# Design review: a minibinder against an SCP2 domain-containing protein

A proline in a target loop was the landmark of this site, touched by three different helices of the starting binder. The target was an SCP2 domain-containing protein from Pseudomonadota, and the site combined loops with strands bearing small, polar and charged side chains. The binder was a helical minibinder of 67 residues.

Target sequence: MSLHPELAEHIEQAFPGRLAAPPQVAQDALTLILDNGVMLTVHYAAEDAYSLRWRTGLGPDAAEMGIDTAPTHPELATAPNHLHLDDGRVVPDPVTRVGANAAANLAALVEALLHDPLMKDKTA

Starting binder sequence: SEAEARRRAARLFEEYLREKARTVHSFQDAYESLKRRGVPEAVLRYFQYAMVAFTHGPEEFERFANQ

Co-folded model of the target and the binder:
Amino acid sequence: MSLHPELAEHIEQAFPGRLAAPPQVAQDALTLILDNGVMLTVHYAAEDAYSLRWRTGLGPDAAEMGIDTAPTHPELATAPNHLHLDDGRVVPDPVTRVGANAAANLAALVEALLHDPLMKDKTA
Amino acid sequence: SEAEARRRAARLFEEYLREKARTVHSFQDAYESLKRRGVPEAVLRYFQYAMVAFTHGPEEFERFANQ
């Protein structure tokens, strides 16, 4: 059973008025468009196996970043989860925690993206 | 071994992608099918991570598969 419909409902309830459109639920993904222009694409394969990628806008010049839990960067303090910056660097994840439930992690990310989509103050 | 489980999961995920290209096929349906076929839980776990690595891009997927 997919987590995405329940996450969509949770985010709608937690962030009233902050979504530019209703959440779009697909078979294997959830798409959120925030009122600041961020497009967030959510993939959950399990509660602790997720990919949360976002673009700062819709144009070709938009920055793209993401958090995921693939165990590909075991050297990072937050492994397995890590943040891919728009310049290609991979750094510790400043937002989500493996062990927190999916709704809590997604809400924490939406909150951070509404504040600063490039997460400059969390990754300096 | 963990390396063998990753490589097996990566091959199964590539198979899933080929099936998805020919039909509408959800990840959850593929996962449940592999489970019914008796794929070990350790490999199924890495199958979930293969999906995560793939959604980032081909370089991350290759890193996952070969680590």
């Amino acid at each position: 059973m997919s987590l995405h419909p329940e996450l969509a409902e949770h985010i709608e309830q937690a962030f009233p008025g902050r979504l530019a459109a209703p959440p779009q639920v697909a078979q294997d993904a959830l798409t959120l468009i925030l009122d600041n222009g961020v497009m967030l694409t959510v993939h959950y394969a399990a509660e602790d196996a997720y990919s949360l990628r976002w673009r700062t806008g819709l144009g070709p010049d938009a920055a793209e970043m993401g958090i995921d839990t693939a165990p590909t960067h075991p050297e990072l303090a937050t492994a397995p989860n890590h943040l891919h910056l728009d310049d290609g660097r991979v750094v510790p994840d400043p937002v989500t925690r493996v062990g927190a439930n999916a709704a809590a992690n997604l809400a924490a990310l939406v909150e951070a993206l509404l504040h600063d989509p490039l997460m400059k103050d969390k990754t300096a | 071994s963990e390396a063998e489980a990753r490589r097996r999961a990566a091959r199964l995920f590539e198979e899933y992608l080929r099936e998805k290209a020919r039909t509408v096929h959800s990840f959850q349906d593929a996962y449940e099918s592999l489970k019914r076929r008796g794929v070990p839980e350790a490999v199924l776990r890495y199958f979930q991570y293969a999906m995560v690595a793939f959604t980032h891009g081909p370089e991350e997927f290759e890193r996952f598969a070969n680590q």

All structures and binding effects here were computed rather than measured, so each should be read as a prediction. Every variant was made from the best design so far, called the incumbent, and compared with it.

## Phe27→Ile + Met51→Arg

Binder Phe27, in helix 2, rested against target Ala45 and made a backbone hydrogen bond to target Asp28. Binder Met51, in helix 3, leaned on the same alanine. With Phe27→Ile + Met51→Arg, predicted binding went down, and the starting design remained the incumbent.

The variant could not be placed reliably on the target. Losing a ring and adding a charge may have spoiled the nonpolar cover over target Ala45, but the two effects were not separated.

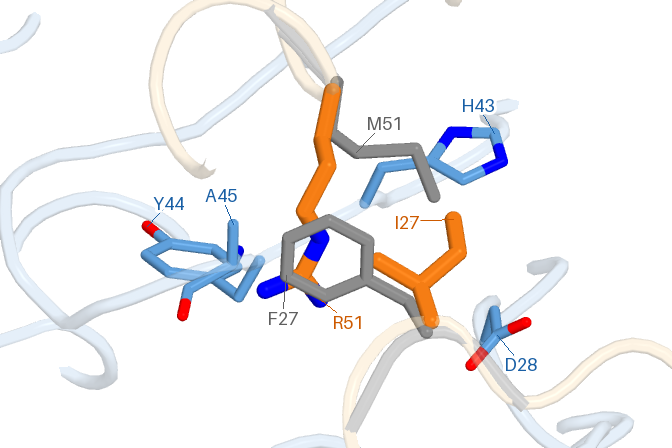
Phe27→Ile + Met51→Arg laid onto the earlier design's pose, with old side chains in gray, new ones in orange, and target Asp28, His43, Tyr44 and Ala45 in blue. Here and below, any dashes link polar atoms that lie close in one sampled model; the text counts only contacts that most of the models share.

## Ala53→Asp + His56→Asn

In helix 3, binder Ala53 grazed target Ala70, while binder His56 hydrogen-bonded to target Arg53 and His84 and lay against the latter. The computed outcome of the pair was a less stable complex, and neither change was kept.

No dependable pose emerged. The added carboxylate may have been unwelcome near target Asp68, although the asparagine could also have been responsible.

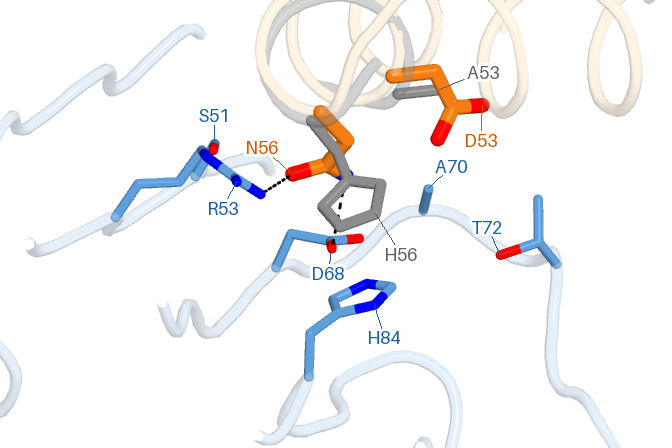
Ala53→Asp + His56→Asn, with target Ser51, Arg53, Asp68, Ala70 and His84.

## His56→Trp

This variant changed only binder His56, the partner of target Arg53 and His84. Put simply, His56→Trp was predicted to make the binder stick far more tightly, and it became the incumbent.

The tryptophan hydrogen-bonded to target Ser51 and Asp68 and spread across target Arg53, Gly66, Asp68 and His84. Binder Thr55 gained contacts with target Ser51 and Arg53. Binder Glu60 lost its contacts with target Thr72, but also its close approach to the like-charged target Asp68. The gain may have come from these rearrangements, or simply from removing a histidine poorly suited to this polar patch.

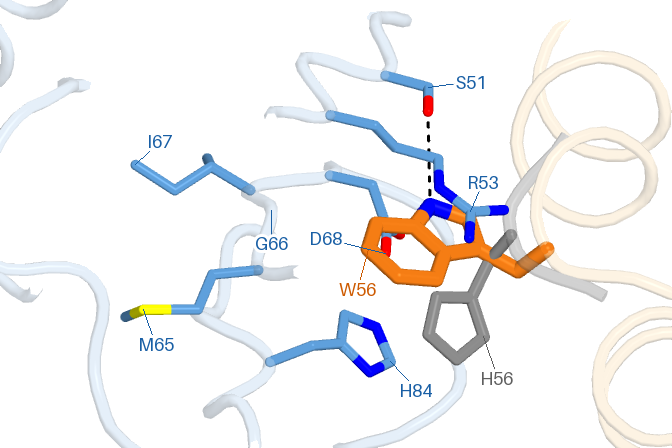
His56→Trp, with target Ser51, Arg53, Gly66, Asp68 and His84.

## Gln28→Lys + Val52→Ala

Binder Gln28, in helix 2, touched target Met1, and binder Val52, in helix 3, sat among target Ala49, Tyr50, Asp68 and Ala70. Once both changes were made, the binder was expected to grip more loosely than the incumbent, which was retained.

The lysine still reached target Met1, but the alanine only brushed its surroundings. Binder Trp56 traded its hydrogen bonds to target Ser51 and Asp68 for one to target His84. Trimming the valine plausibly left a gap, though the lysine may have contributed to the loss.

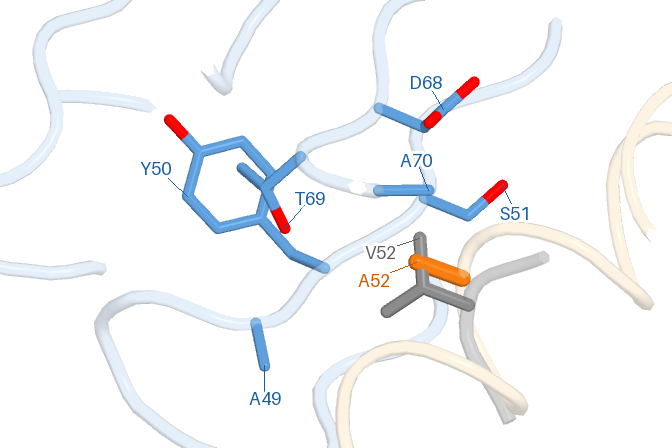
Val52→Ala, with target Ala49, Tyr50, Ser51, Asp68, Thr69 and Ala70.

## Phe27→Ile + Gln48→Ile

Binder Phe27 and Gln48 met target Ala45 from helices 2 and 3, respectively. With isoleucine at both positions, the binder was predicted to bind far less strongly, and the pair was dropped.

The placement was too uncertain to reveal new contacts. Isoleucine branches close to the backbone and may have fitted poorly around the alanine. Both variants containing Phe27→Ile had now lost ground, but neither isolated it.

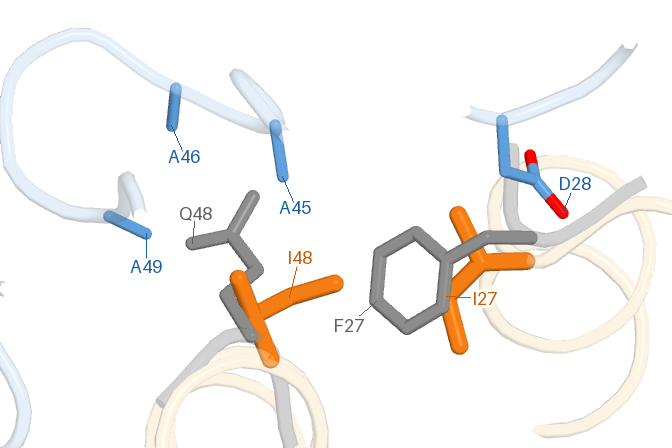
Phe27→Ile + Gln48→Ile, with target Asp28, Ala45, Ala46 and Ala49.

## Phe27→Tyr + Tyr46→Ser

Binder Phe27 contacted target Asp28 and Ala45, whereas binder Tyr46, in helix 3, only skimmed target Pro71. Modelled binding fell with Phe27→Tyr + Tyr46→Ser, so the incumbent stood.

The new tyrosine kept both of the phenylalanine's contacts, and the serine made no lasting contact with the target. These small differences did not clearly explain the loss.

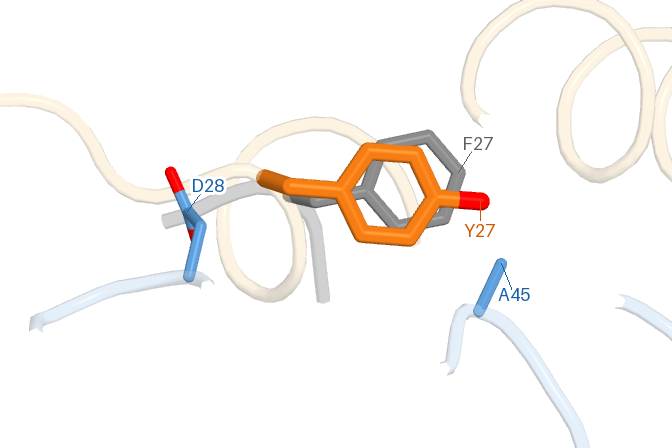
Phe27→Tyr, with target Asp28 and Ala45.

## Gln28→Lys

Binder Gln28, lying against target Met1, was next changed to lysine alone. The predicted outcome was a destabilized complex, and glutamine stayed.

The lysine still lay against that methionine, so the contacts offered no explanation, although a positive charge near the target's amino terminus might have been unfavorable. The result also meant that the earlier paired loss could not be assigned to Val52→Ala.

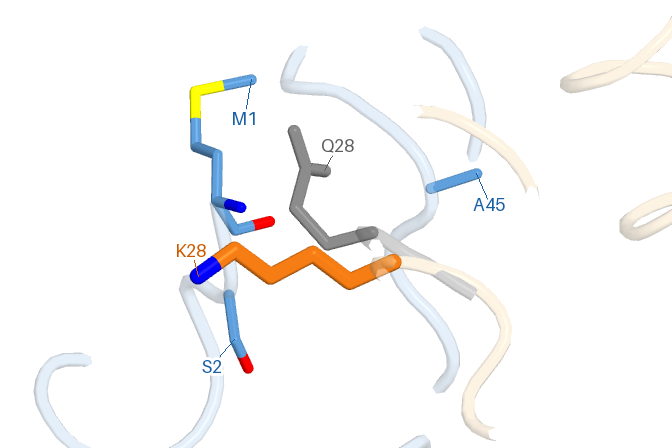
Gln28→Lys, with target Met1, Ser2 and Ala45.

## Arg63→Tyr

Binder Arg63, in helix 4, ran along the target's loop residues Thr72 and His73. In short, Arg63→Tyr was predicted to leave the binder sticking about as before, and it was not carried forward.

The tyrosine touched target Thr72 and hydrogen-bonded to its backbone, but gave up target His73. Binder Tyr46 and Phe64 gained packing against this loop while binder Gln67 lost some, so the gains and losses may have cancelled.

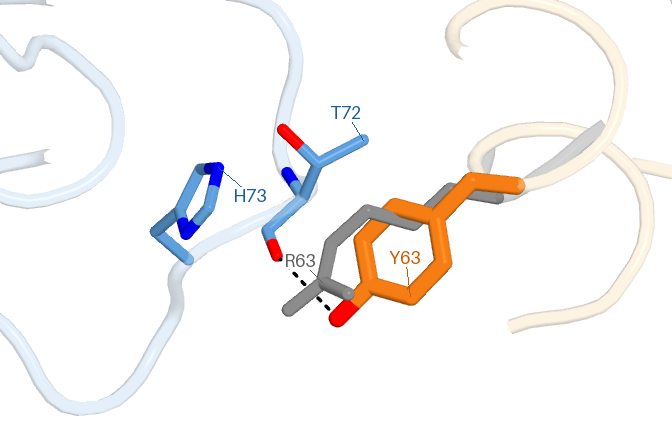
Arg63→Tyr, with target Thr72 and His73.

## Gln28→Ser

This change shortened binder Gln28, the neighbor of target Met1. Once it was made, the expected grip was looser than the incumbent's, and the variant was set aside.

The serine hydrogen-bonded to the backbone of target Met1 but no longer packed against the residue. Together with the lysine result, this suggested that the position suited a neutral side chain with some reach.

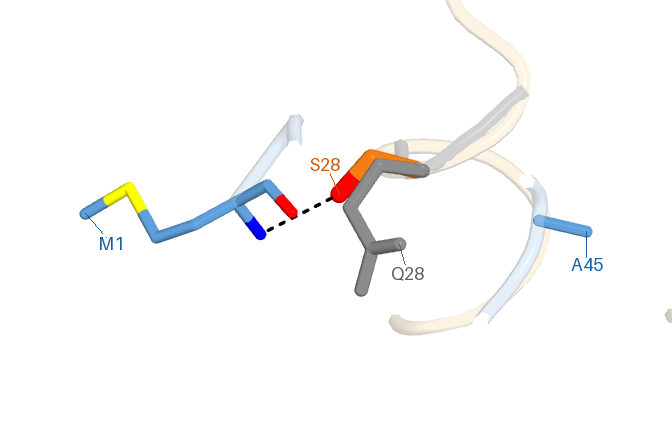
Gln28→Ser, with target Met1 and Ala45.

## Ser26→Thr + Tyr49→Leu

Binder Ser26, in a loop, touched target Gln27, and binder Tyr49, in helix 3, spanned target Ala49, Thr69 and Pro71. Changed at both positions, the binder was computed to bind less strongly, leaving the incumbent in place.

The threonine kept the serine's contact, while the leucine reached target Ala49 and Pro71 but missed Thr69. Losing the broad aromatic ring was a plausible cause, though it was not tested alone.

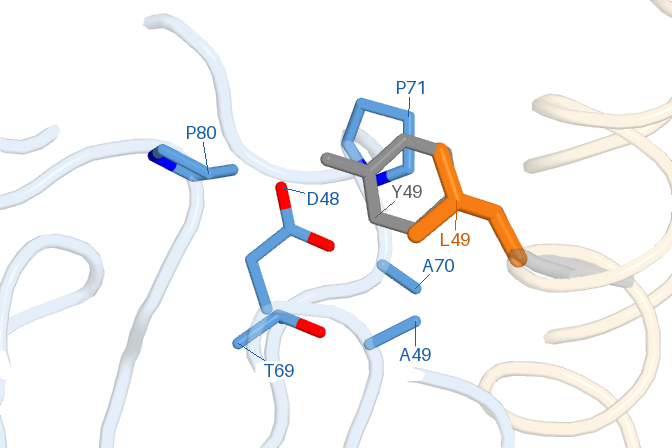
Tyr49→Leu, with target Asp48, Ala49, Thr69 and Pro71.

## Trp56→Ala

Binder Trp56 covered target Arg53, Gly66, Asp68 and His84 and hydrogen-bonded to target Ser51 and Asp68. With Trp56→Ala, predicted binding roughly stayed put, and the incumbent kept its tryptophan.

The alanine touched target Asp68 and made a backbone hydrogen bond to target Arg53. Binder Val52 gained target Thr69, and binder Glu60 regained its hydrogen bond to target Thr72 while again approaching Asp68. The large ring thus appeared dispensable, suggesting that the earlier gain owed much to removing histidine.

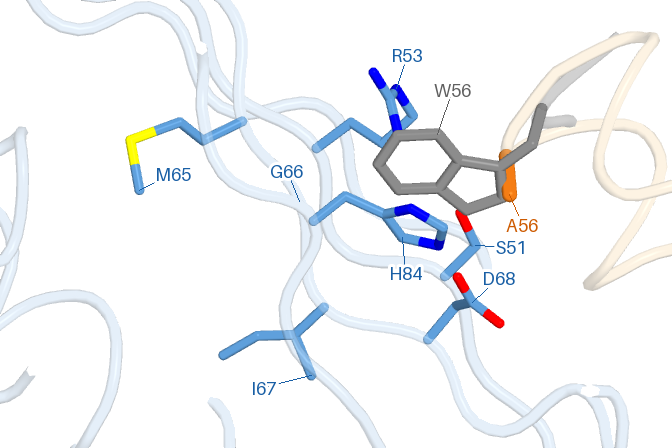
Trp56→Ala, with target Ser51, Arg53, Gly66, Asp68 and His84.

## Val52→Leu

Binder Val52, nestled among target Ala49, Tyr50, Asp68 and Ala70, was replaced by a residue one carbon larger. The modelled outcome was a greatly destabilized complex, and valine was retained.

The leucine touched target Ser51 in place of Asp68, and binder Phe64 lost contact with target Pro71. The longer side chain probably crowded a tight space and disturbed the seating of helix 4.

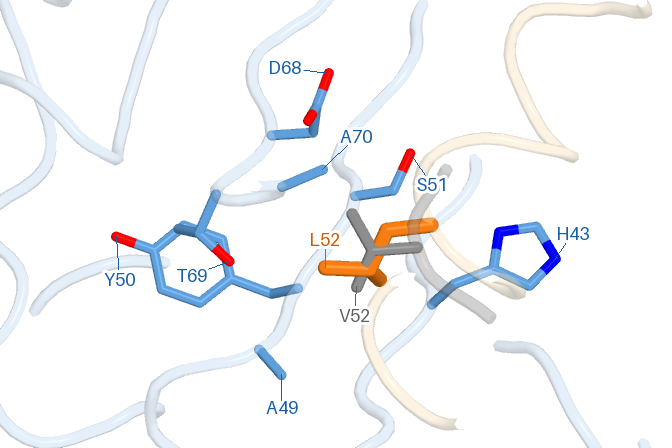
Val52→Leu, with target Ala49, Tyr50, Ser51, Asp68 and Ala70.

## His25→Asp

Binder His25, in a loop, had only glancing contact with target Gln27 and Asp28. Simply put, His25→Asp left the binder sticking about as tightly in the prediction, and the incumbent was unchanged.

The aspartate remained equally peripheral, although binder Val24 gained a backbone hydrogen bond to target Gln27. The side chain may have been too exposed for its charge to matter.

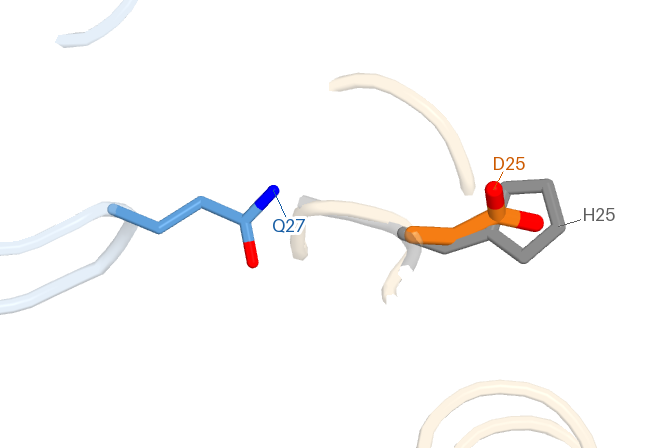
His25→Asp, with target Gln27.

## Arg63→Thr

Binder Arg63 lay against target Thr72 and His73. Once threonine replaced it, the binder was expected to hold on more loosely than the incumbent, so arginine stayed.

The threonine reached only target Thr72, to which binder Glu60 gained a hydrogen bond. Tyrosine had also lost target His73 without a penalty, so the likelier requirement was a side chain large enough to cover this loop.

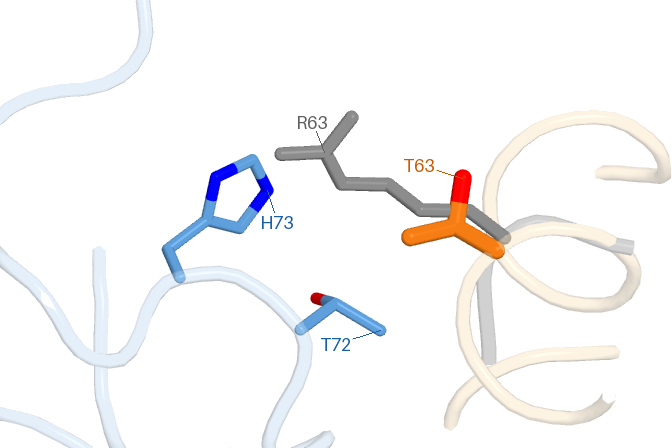
Arg63→Thr, with target Thr72 and His73.

## His25→Ile + Met51→Phe

In the incumbent, binder His25 brushed target Gln27 and Asp28, and binder Met51 rested on the target's strand residues His43 and Ala45. With both changes, the binder was predicted to bind far more strongly, and this variant became the incumbent.

The isoleucine stayed at the margin, while the phenylalanine kept both of the methionine's partners and added target Asp28. Binder Arg6 lost its hydrogen bond to the backbone of target Pro71. A rigid, uncharged ring may have filled the space better than methionine, but neither change was tested alone, so the credit belonged to the pair.

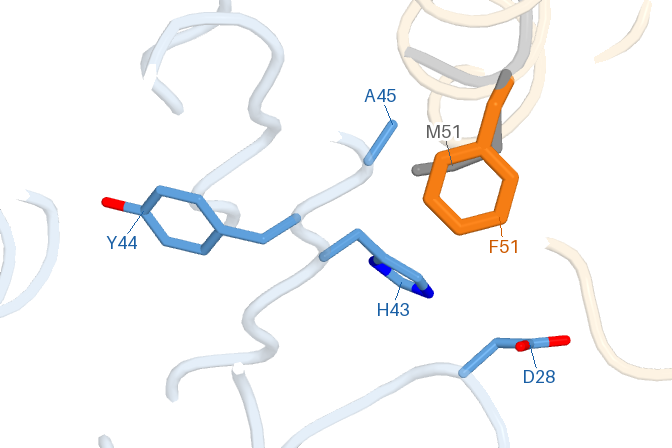
Met51→Phe, with target Asp28, His43, Tyr44 and Ala45.

## Trp56→Ser

Binder Trp56 still hydrogen-bonded to target Ser51 and Asp68 and lay across target Arg53, Gly66, Asp68 and His84. With Trp56→Ser, predicted binding went up, and the change was kept.

The serine preserved both hydrogen bonds, touched target Asp68 and added a backbone hydrogen bond to target Arg53. Binder Val52 gained target Thr69. Against that, binder Glu60 approached target Asp68 again, and binder Tyr16 and Lys20 lost hydrogen bonds to target Asp28 and Gln27, respectively. Serine plausibly combined alanine's easy fit with tryptophan's hydrogen bonding.

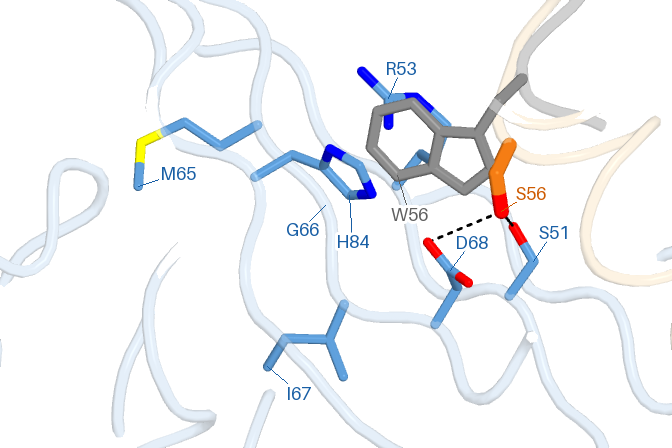
Trp56→Ser, with target Ser51, Arg53, Asp68 and His84.

## The final design: His25→Ile + Met51→Phe + His56→Ser

The best design overall carried these three changes. It was predicted to bind far better than the start, and its interface was modelled with confidence.

Final binder sequence: SEAEARRRAARLFEEYLREKARTVISFQDAYESLKRRGVPEAVLRYFQYAFVAFTSGPEEFERFANQ

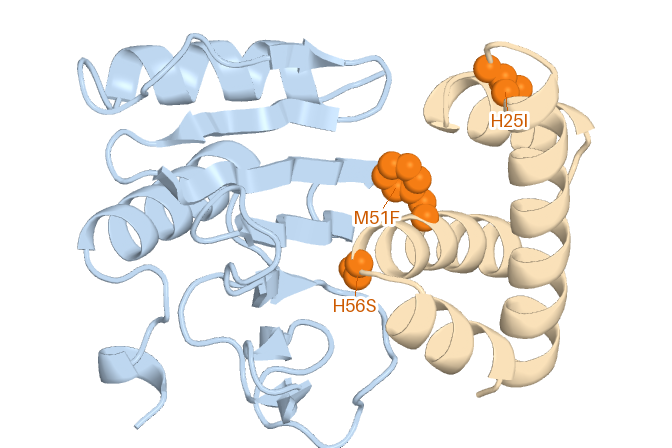
The whole final complex, with the target in pale blue, the binder in pale orange, and binder Ile25, Phe51 and Ser56 as orange spheres.

The predictions favored an interface centered on binder helix 3. Position 52 suited a compact valine against target Ala49, Tyr50 and Ala70. Position 56 did best with a small hydroxyl side chain bonding to target Ser51 and Asp68. The favored binder also had aromatic rings at position 51, over target His43 and Ala45, and at position 49, against target Pro71, although the evidence for both came from paired changes.

Around that center, the predictions favored keeping binder Phe27 and Gln48 beside target Ala45, again on paired evidence, along with glutamine at binder position 28 and a large side chain at 63. Binder Lys20 and Arg45 formed salt bridges with target Asp28 and Asp48 but were never varied, while binder position 25 appeared tolerant.

The clearest binder residues to avoid were leucine at 52, histidine at 56, lysine or serine at 28, and threonine at 63. Isoleucine at 27 or 48 and new charges at 51 or 53 were also suspect, having appeared only in pairs predicted to weaken binding.